Side-chain replacements in a nanobody designed against CheD

The target is the probable chemoreceptor glutamine deamidase CheD from Priestia.

Target sequence: MGFVRAPSCIYTVGLGSCVGVVIYDQKEKMAAMAHVMLPYAEKSGDRKFNRAKYADTAVYALCETLLQNGGKLENFRAKIAGGAQMFQHYSTEHDMRIGPRNIEALKRFLQEVNVPLLSKDVGGRRGRTIKFDPVSEVLFIRSINTNVREI

Starting nanobody, numbered sequentially: QVQLVESGGGLVQPGGSLRLSCAASGFAIDEHAMTWVRQAPGKGPEWIATIFTLGYKLYDDSTKGRFTISRDNAKNTLYLQMTSLKPEDTALYYCAKEGFFVNSDLEASLDYRGPGTQVTVSS

Here is the predicted structure of the unmutated complex.
């Protein structure tokens, strides 16, 4: 998970079934991003529990980070990218469904915190690299063998 | 100065109930994720429940449905309501403040903890 203020941009790479989630404050021109790998936090006993790794904890942790840096929830907006179904034809049902489950969970938790999801580039079978610019509010998306997309 | 002080523990029979309190000072409890942890003798710490700044609650599966985390922001106090207590719940219970995280895929970390309050479930 990372945090930036304008004019810095924030990046994440290697989004297969993982989803890059950006929440940003439109007024303060700052953003936080998580690389969500699983839809729901695993249970118990782990003091080093990574809140950014799971959709349910990541959404709340991203909001918390922006609030602690002077953000206001009413100014928060979200964009997401990734969640490809990389292994549709192989092995366990759990592995085959991680991408779609991550997308579904993120939509749910963004709605619960009343942070509008303004754009998404999700699903499919291709990995993605993404960059968010808090000045332009654009999420740039690069897939292997495609042109850069802007959302 | 950050301080956390737990209270409300004690001896209780199986099936009984207790409410633990954690009085915080030096920071506002609604500005950080707050966590209950327990530690039985000879065992490592066991995460029980977390409440996030925006009110999302997360529970360990072994206590889910029996334990409820809550807070009173006006009193700056965290609570753990425990019901249907079992001998296996015997432990030192303490509250903790999660750390501020930025600029990486950091795991949640506990910045500060209280000294704890003992819960003993026995006939």
């Amino acid at each position: 998970m990372g945090f930036v203020r304008a004019p810095s941009c924030i990046y994440t790479v290697g989004l297969g079934s993982c989803v890059g989630v950006v929440i940003y404050d439109q007024k303060e021109k700052m953003a936080a991003m998580a690389h969500v790998m699983l839809p729901y936090a695993e249970k118990s006993g782990d003091r080093k529990f990574n809140r950014a790794k799971y959709a349910d904890t990541a959404v709340y942790a991203l909001c918390e980070t922006l609030l602690q840096n002077g953000g206001k929830l009413e100014n928060f907006r979200a964009k997401i990218a990734g969640g490809a179904q990389m292994f549709q034809h192989y092995s366990t049902e759990h592995d085959m469904r991680i991408g779609p489950r991550n997308i579904e969970a993120l939509k749910r938790f963004l709605q619960e915190v009343n942070v509008p999801l303004l754009s998404k580039d999700v699903g499919g079978r291709r990995g993605r690299t993404i960059k968010f610019d808090p000045v332009s509010e654009v999420l740039f998306i690069r897939s292997i063998n495609t042109n850069v997309r802007e959302i | 100065q950050v301080q956390l002080v737990e209270s409300g523990g004690g001896l209780v029979q199986p099936g009984g109930s207790l409410r633990l309190s954690c009085a915080a000072s030096g920071f506002a409890i609604d500005e950080h994720a707050m966590t209950w942890v327990r530690q039985a003798p000879g065992k490592g710490p066991e995460w029980i429940a977390t409440i996030f700044t925006l009110g999302y609650k997360l529970y360990d599966d072994s206590t889910k449905g029996r334990f409820t985390i809550s807070r009173d922001n006006a009193k700056n106090t965290l609570y753990l309501q425990m019901t249907s207590l079992k001998p296996e719940d015997t432990a030192l219970y303490y509250c903790a403040k999660e750390g501020f995280f930025v600029n990486s895929d950091l795991e949640a970390s506990l910045d500060y903890r209280g000294p704890g309050t003992q819960v003993t479930v026995s006939s």

All structures and binding outcomes here come from computation rather than experiment.

The first design puts leucine in place of the binder's Phe101, which rests on target Ala61, and glutamate in place of Val102, which grazes target Met1 and Thr65, both in CDR3. It ranks worse than the starting nanobody, which remains the incumbent. No reliable pose emerges to explain the loss.

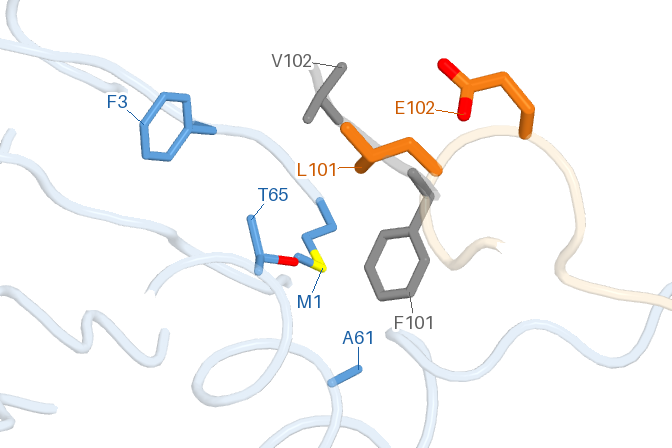
Leu101 and Glu102 on the earlier pose near target Met1, Ala61 and Thr65, with old side chains gray, new ones orange and target residues blue. Only one of the repeated predictions is pictured each time, with dashes for its possible hydrogen bonds; the description keeps to bonds found in a majority of the models.

Next comes arginine in place of Ala33 in CDR1, whose backbone hydrogen-bonds to target Glu64, with glutamine in place of Leu106, which brushes target Arg51. The modelled interaction gets much weaker. The binder's placement is uncertain, but arginine may be too long for so close an approach.

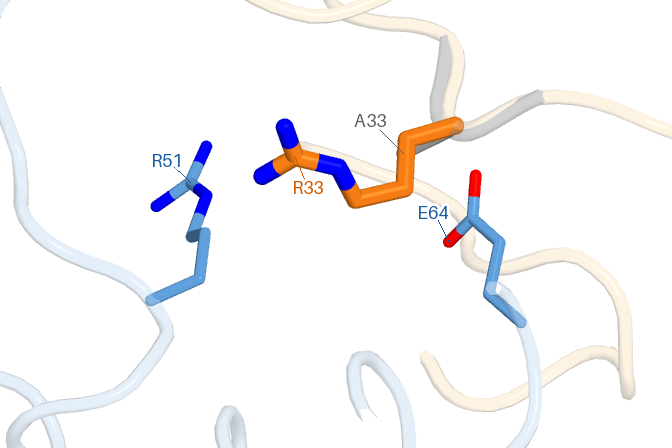
Arginine in place of Ala33, on the earlier pose beside target Arg51 and Glu64.

Glycine in place of Ser104, which has no steady contact, is paired with histidine in place of Leu106, at the edge of target Arg51. The design scores below the incumbent, without a dependable structure to show why.

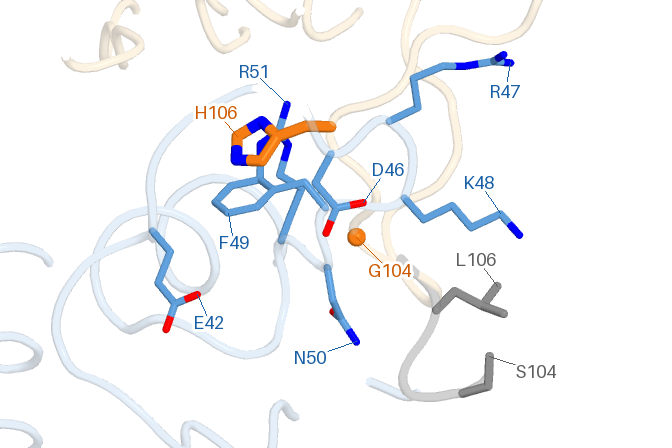
Gly104 and His106 on the earlier pose near target Phe49, Asn50 and Arg51.

The fourth design has valine in place of Phe52 in CDR2, which lies against target Arg51 and Tyr60, and tyrosine in place of Ser109, which lacks a stable partner. It ranks far worse. Its pose is unresolved, though valine plausibly cannot cover the surface the ring did.

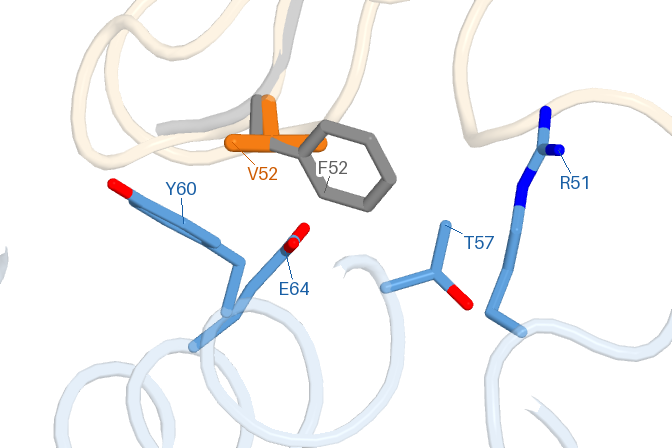
Valine in place of Phe52, on the earlier pose beside target Arg51 and Tyr60.

Tryptophan in place of Phe101, over target Ala61, comes with tyrosine in place of Leu110, which makes no lasting contact. The modelled interaction gets weaker. With the placement uncertain, the cause stays open.

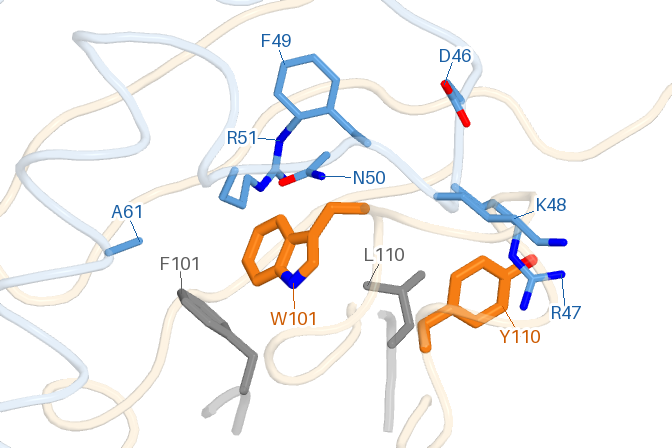
Trp101 and Tyr110 on the earlier pose near target Phe49, Arg51 and Ala61.

Leucine in place of Phe52, the ring against target Arg51 and Tyr60, accompanies methionine in place of the unengaged Ser109. This is predicted to weaken binding greatly, again with no settled pose. Both aliphatic substitutes at 52 fare badly, suggesting a need for the ring, although neither is tested alone.

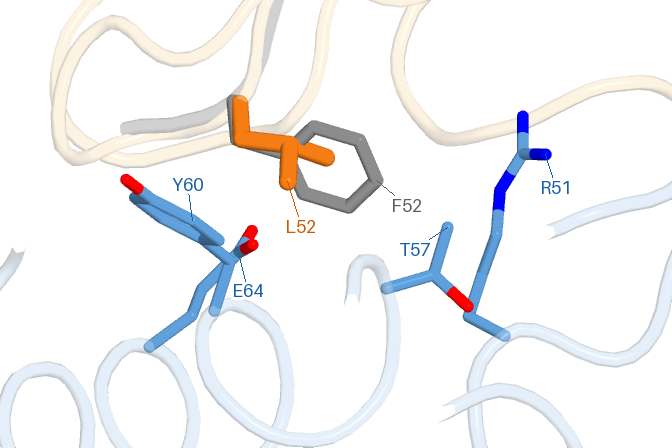
Leucine in place of Phe52, on the earlier pose beside target Arg51 and Tyr60.

The seventh design puts tyrosine in place of Leu106, which skims target Arg51, and phenylalanine in place of Ala108, which has no regular partner. It scores below the incumbent, and no trustworthy pose shows where the rings go.

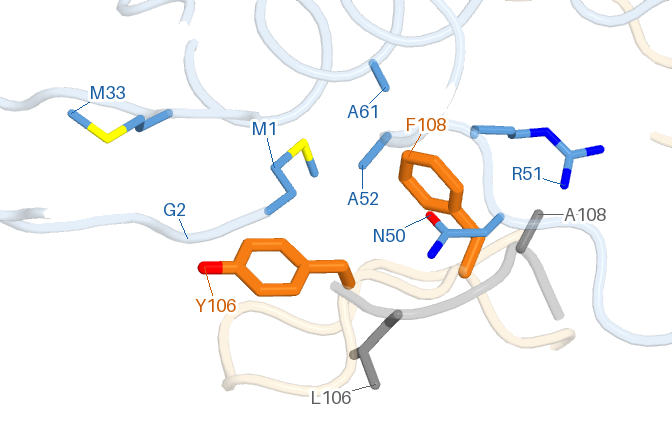
Tyr106 and Phe108, with target Met1, Asn50 and Arg51.

Leucine in place of Asn103, which grazes target Met1 and Gly2, is combined with glutamine in place of the unengaged Ser104. The ranking is essentially unchanged, and the incumbent stays. In a shifted pose, Leu103 meets target Met1, Ala61 and Leu62, and binder Phe52 and Val102 gain contacts, yet the extra packing brings no predicted benefit.

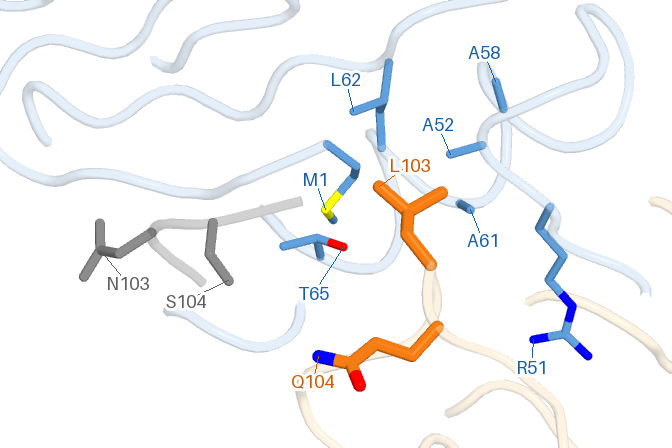
Leu103 and Gln104 near target Met1, Ala61 and Leu62, with the old binder laid onto the new pose.

Tryptophan in place of Thr35, a CDR1 residue just reaching target Arg51, comes with valine in place of the unengaged Ser104. The design ranks far worse. No pose is reliable, but the bulky indole may crowd target Arg51.

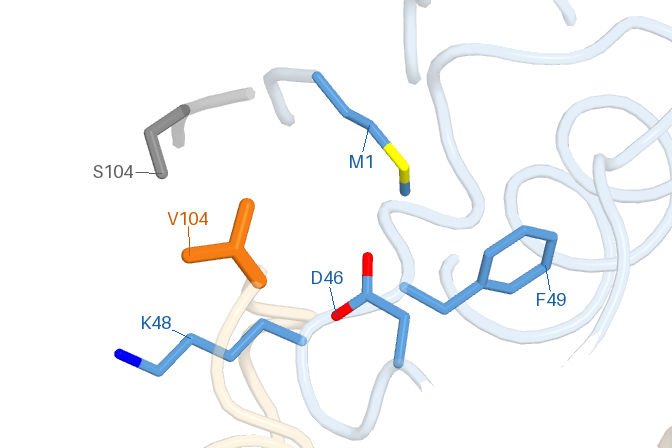
Valine in place of Ser104, on the earlier pose near target Met1, Lys48 and Phe49.

The tenth design has phenylalanine in place of Asn103, lightly touching target Met1 and Gly2, and tyrosine in place of Leu106, beside target Arg51. The pair is predicted to weaken binding. The structure is uncertain, though both designs carrying Tyr106 lose ground.

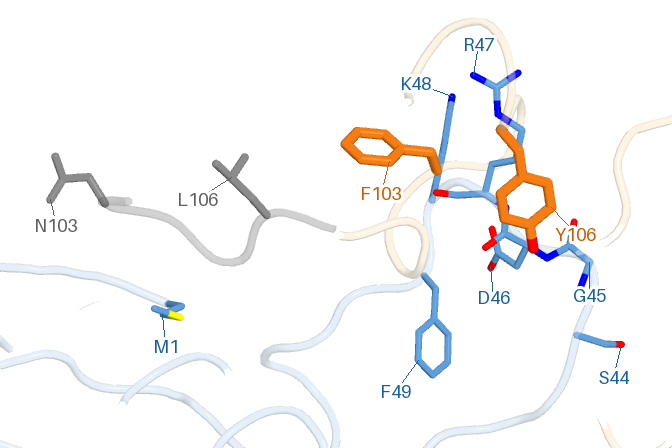
Phe103 and Tyr106 on the earlier pose near target Met1, Arg47 and Phe49.

Tyrosine in place of Phe100, which brushes target Gln68 and Asn69, is paired with isoleucine in place of Val102, which grazes target Met1 and Thr65. The modelled interaction gets stronger, and this design becomes the incumbent. The pose shifts, settling Tyr100 on target Gln68 and Ile102 against Arg51, Ala61 and Glu64. Firmer packing on this helical surface probably helps, though the two contributions cannot be separated.

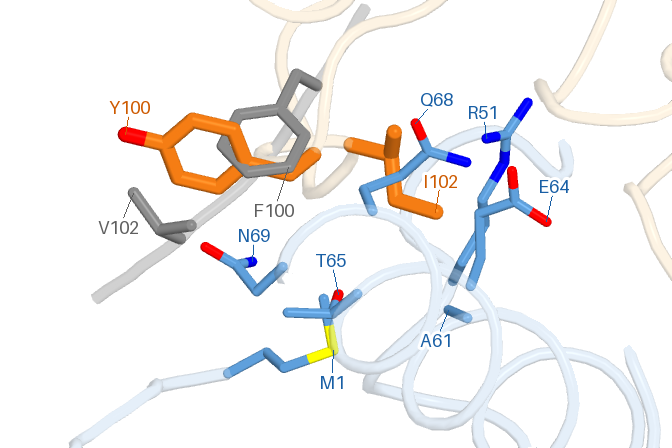
Tyr100 and Ile102, with target Arg51, Ala61, Glu64 and Gln68.

The next design puts valine in place of Thr53, which hydrogen-bonds to target Glu64 through backbone and side chain and touches Leu67, and phenylalanine in place of Tyr100, on target Gln68. It ranks worse. Phe100 still meets Gln68, but Val53 only rests against Glu64, and binder His32, Ala33 and Leu58 lose packing. The missing hydrogen bonds are a likely cost.

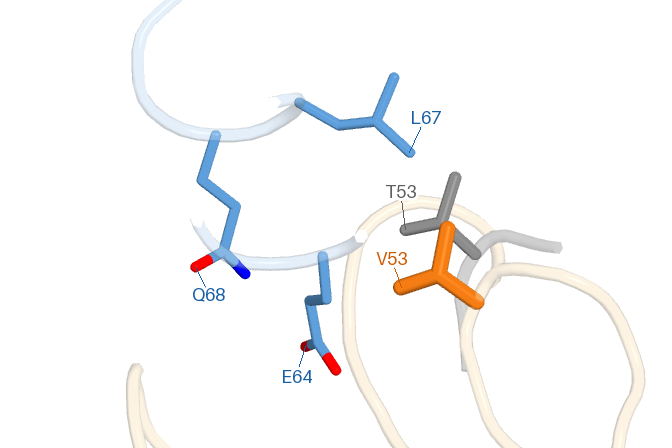
Valine in place of Thr53, with target Glu64, Leu67 and Gln68.

Aspartate in place of Ile102, which lies on target Arg51, Ala61 and Glu64, comes with tryptophan in place of Asn103, now skimming target Met1, Phe49 and Asn50. The design scores far below the incumbent. Trp103 lodges against target Ala52, Ala61 and Leu62 and hydrogen-bonds to Thr65, while Asp102 finds no steady partner. The pose shifts and binder Glu31 and His32 lose contacts with target Gln68, perhaps the price of accommodating the indole.

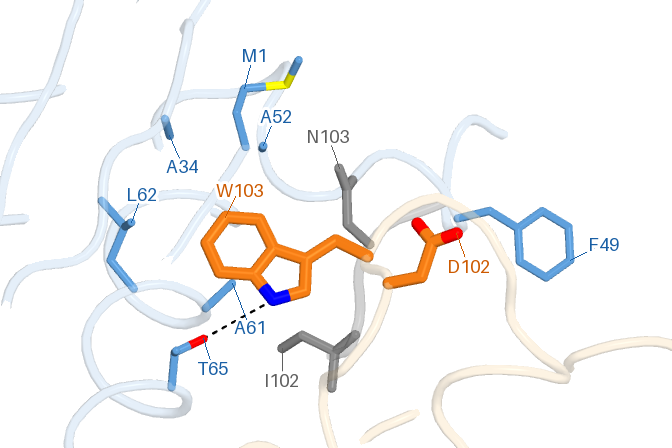
Asp102 and Trp103, with target Ala52, Ala61, Leu62 and Thr65.

Alanine in place of Thr53, the residue doubly bonded to target Glu64, is then combined with aspartate in place of the same well-packed Ile102. This is predicted to strengthen binding greatly, and both replacements are carried forward. Ala53 keeps the backbone bond that valine lost, suggesting that it matters more than the hydroxyl. Asp102 hydrogen-bonds to target Met1 and Asn50, and binder Phe101 gains a backbone-to-backbone bond with target Arg51. The value of Asp102 seems to depend on the replacement accompanying it.

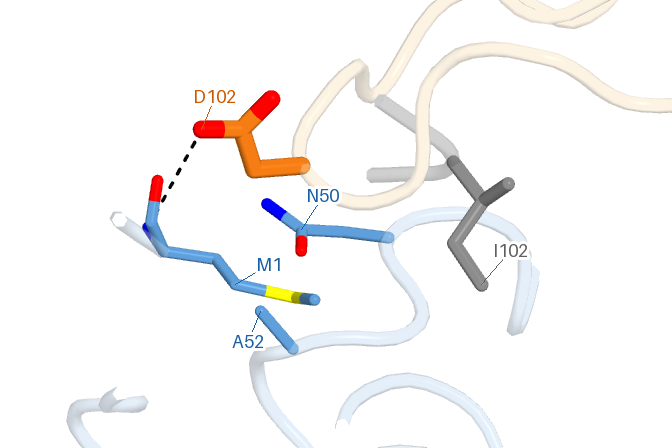
Aspartate in place of Ile102 near target Met1, Asn50 and Ala52, with the old binder laid onto the new pose.

Isoleucine in place of Glu31, whose backbone bonds to target Gln68, accompanies aspartate in place of Ser104, now brushing target Arg47, Phe49 and Asn50. The design scores above the incumbent and succeeds it. Ile31 keeps the bond and adds packing on Gln68. Asp104 hydrogen-bonds to target Asn50, whose backbone also pairs with that of binder Asn103. Either site could account for the gain.

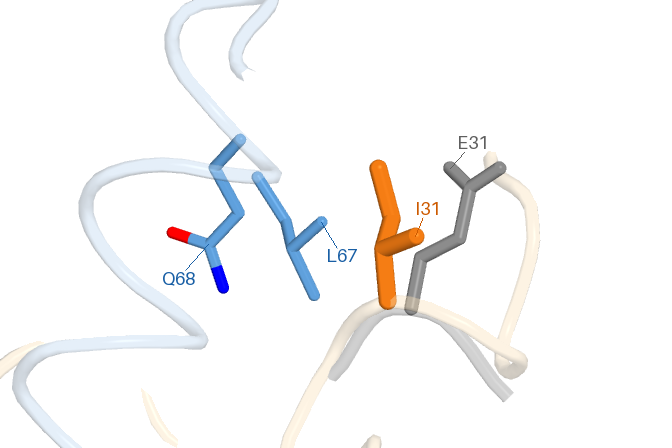
Isoleucine in place of Glu31, with target Leu67 and Gln68.

Glutamate in place of Ile31, on target Gln68, is paired with proline in place of Asp102, which rests on target Met1. The modelled interaction gets much weaker. Glu31 retains only the backbone bond, Pro102 touches target Ala52, and binder Phe101 loses its packing on target Met1 and Arg51 and its backbone bond to Arg51. Proline's rigid ring probably distorts this part of CDR3.

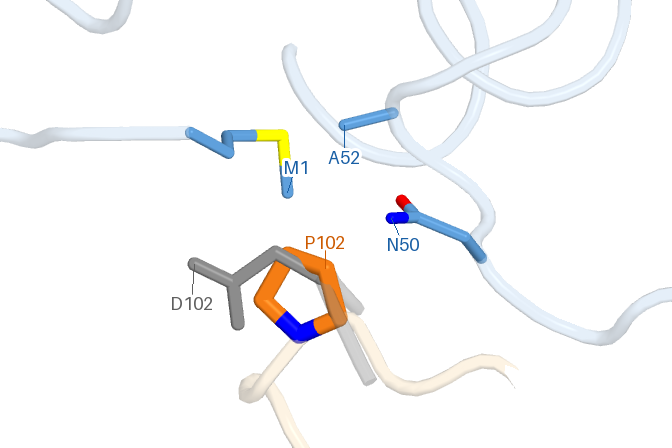
Proline in place of Asp102, with target Met1, Asn50 and Ala52.

Alanine in place of Tyr59, which has no steady target partner, comes with serine in place of Asp104, bonded to target Asn50. The design ranks worse. Ser104 merely grazes target Met1, the backbone bonds to target Asn50 and Ala52 disappear, and binder Trp47 leaves target Phe49. Aspartate may hold the loop in register, although Tyr59 could also support the binder's fold.

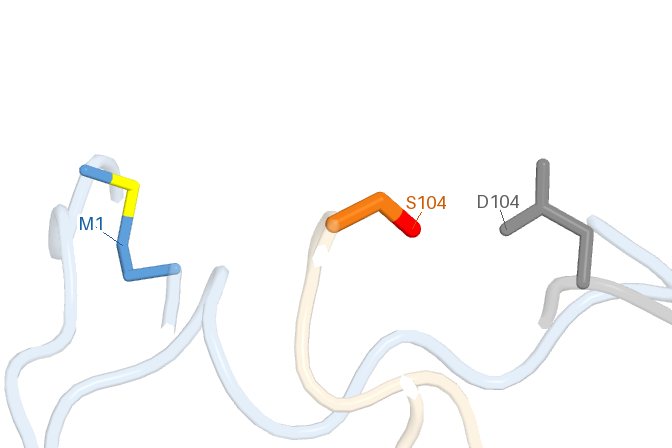
Serine in place of Asp104 near target Met1, with the old binder laid onto the new pose.

Another design puts arginine in place of the binder's Tyr56, which hydrogen-bonds to target Asp56 and lies against Tyr60 and Phe109, and aspartate in place of the binder's Ser109, now on target Phe49. It scores far below the incumbent. Arg56 keeps the packing and forms a salt bridge with target Asp56, but approaches the like charge of target Arg108. Asp109 scarcely reaches Phe49, and binder Ala33, Thr50 and Leu54 lose contacts. Repulsion and poorer seating plausibly outweigh the salt bridge.

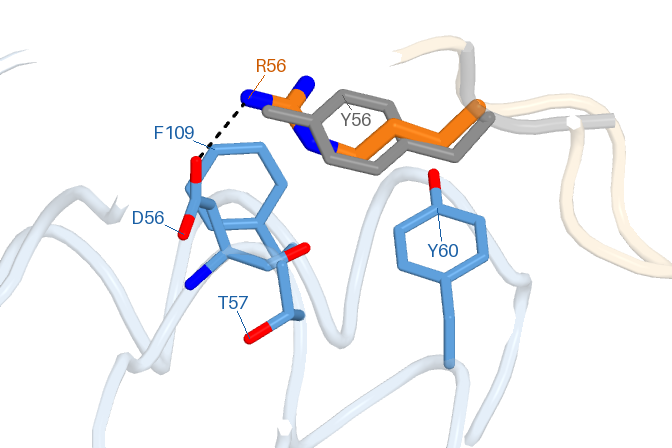
Arginine in place of Tyr56, with target Asp56, Tyr60 and Phe109.

The best design overall is the fifteenth, carrying Ile31, Ala53, Tyr100, Asp102 and Asp104. It ranks far better than the starting nanobody, and its interface is predicted with confidence.

Final sequence: QVQLVESGGGLVQPGGSLRLSCAASGFAIDIHAMTWVRQAPGKGPEWIATIFALGYKLYDDSTKGRFTISRDNAKNTLYLQMTSLKPEDTALYYCAKEGYFDNDDLEASLDYRGPGTQVTVSS

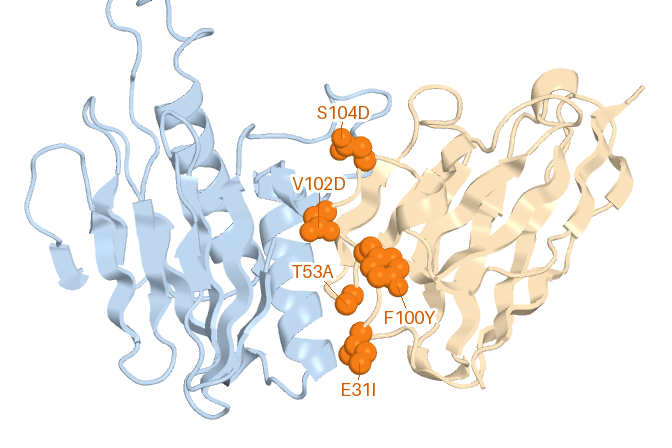
The final complex, with the target pale blue, the binder pale orange and side chains that differ from the start as orange spheres.

The predictions favor a binder that covers the target's helices with aromatic and nonpolar side chains: Phe52 on target Arg51, Thr57 and Tyr60, Leu54 among Tyr60, Cys63, Leu67, Leu73 and Val113, and Tyr56 against Asp56, Tyr60 and Phe109. They favor small residues at binder positions 33 and 53, whose backbones bond to target Glu64, with Ile31 and His32 on target Gln68, and Thr50 and Glu98 as polar partners for target Arg51. In CDR3, they favor Phe101 and Asn103 pairing with the backbone of target residues 50 to 52, alongside aspartates at 102 and 104, while Leu106, Ser109 and Leu110 join framework Trp47 around target Phe49.

They disfavor designs with an aliphatic residue at binder position 52, arginine at 33 or 56, proline at 102, or tryptophan at 35 or 103. Because every replacement is tested with a partner, these preferences remain inferences, but added contacts appear to be worth little when they cost backbone hydrogen bonds.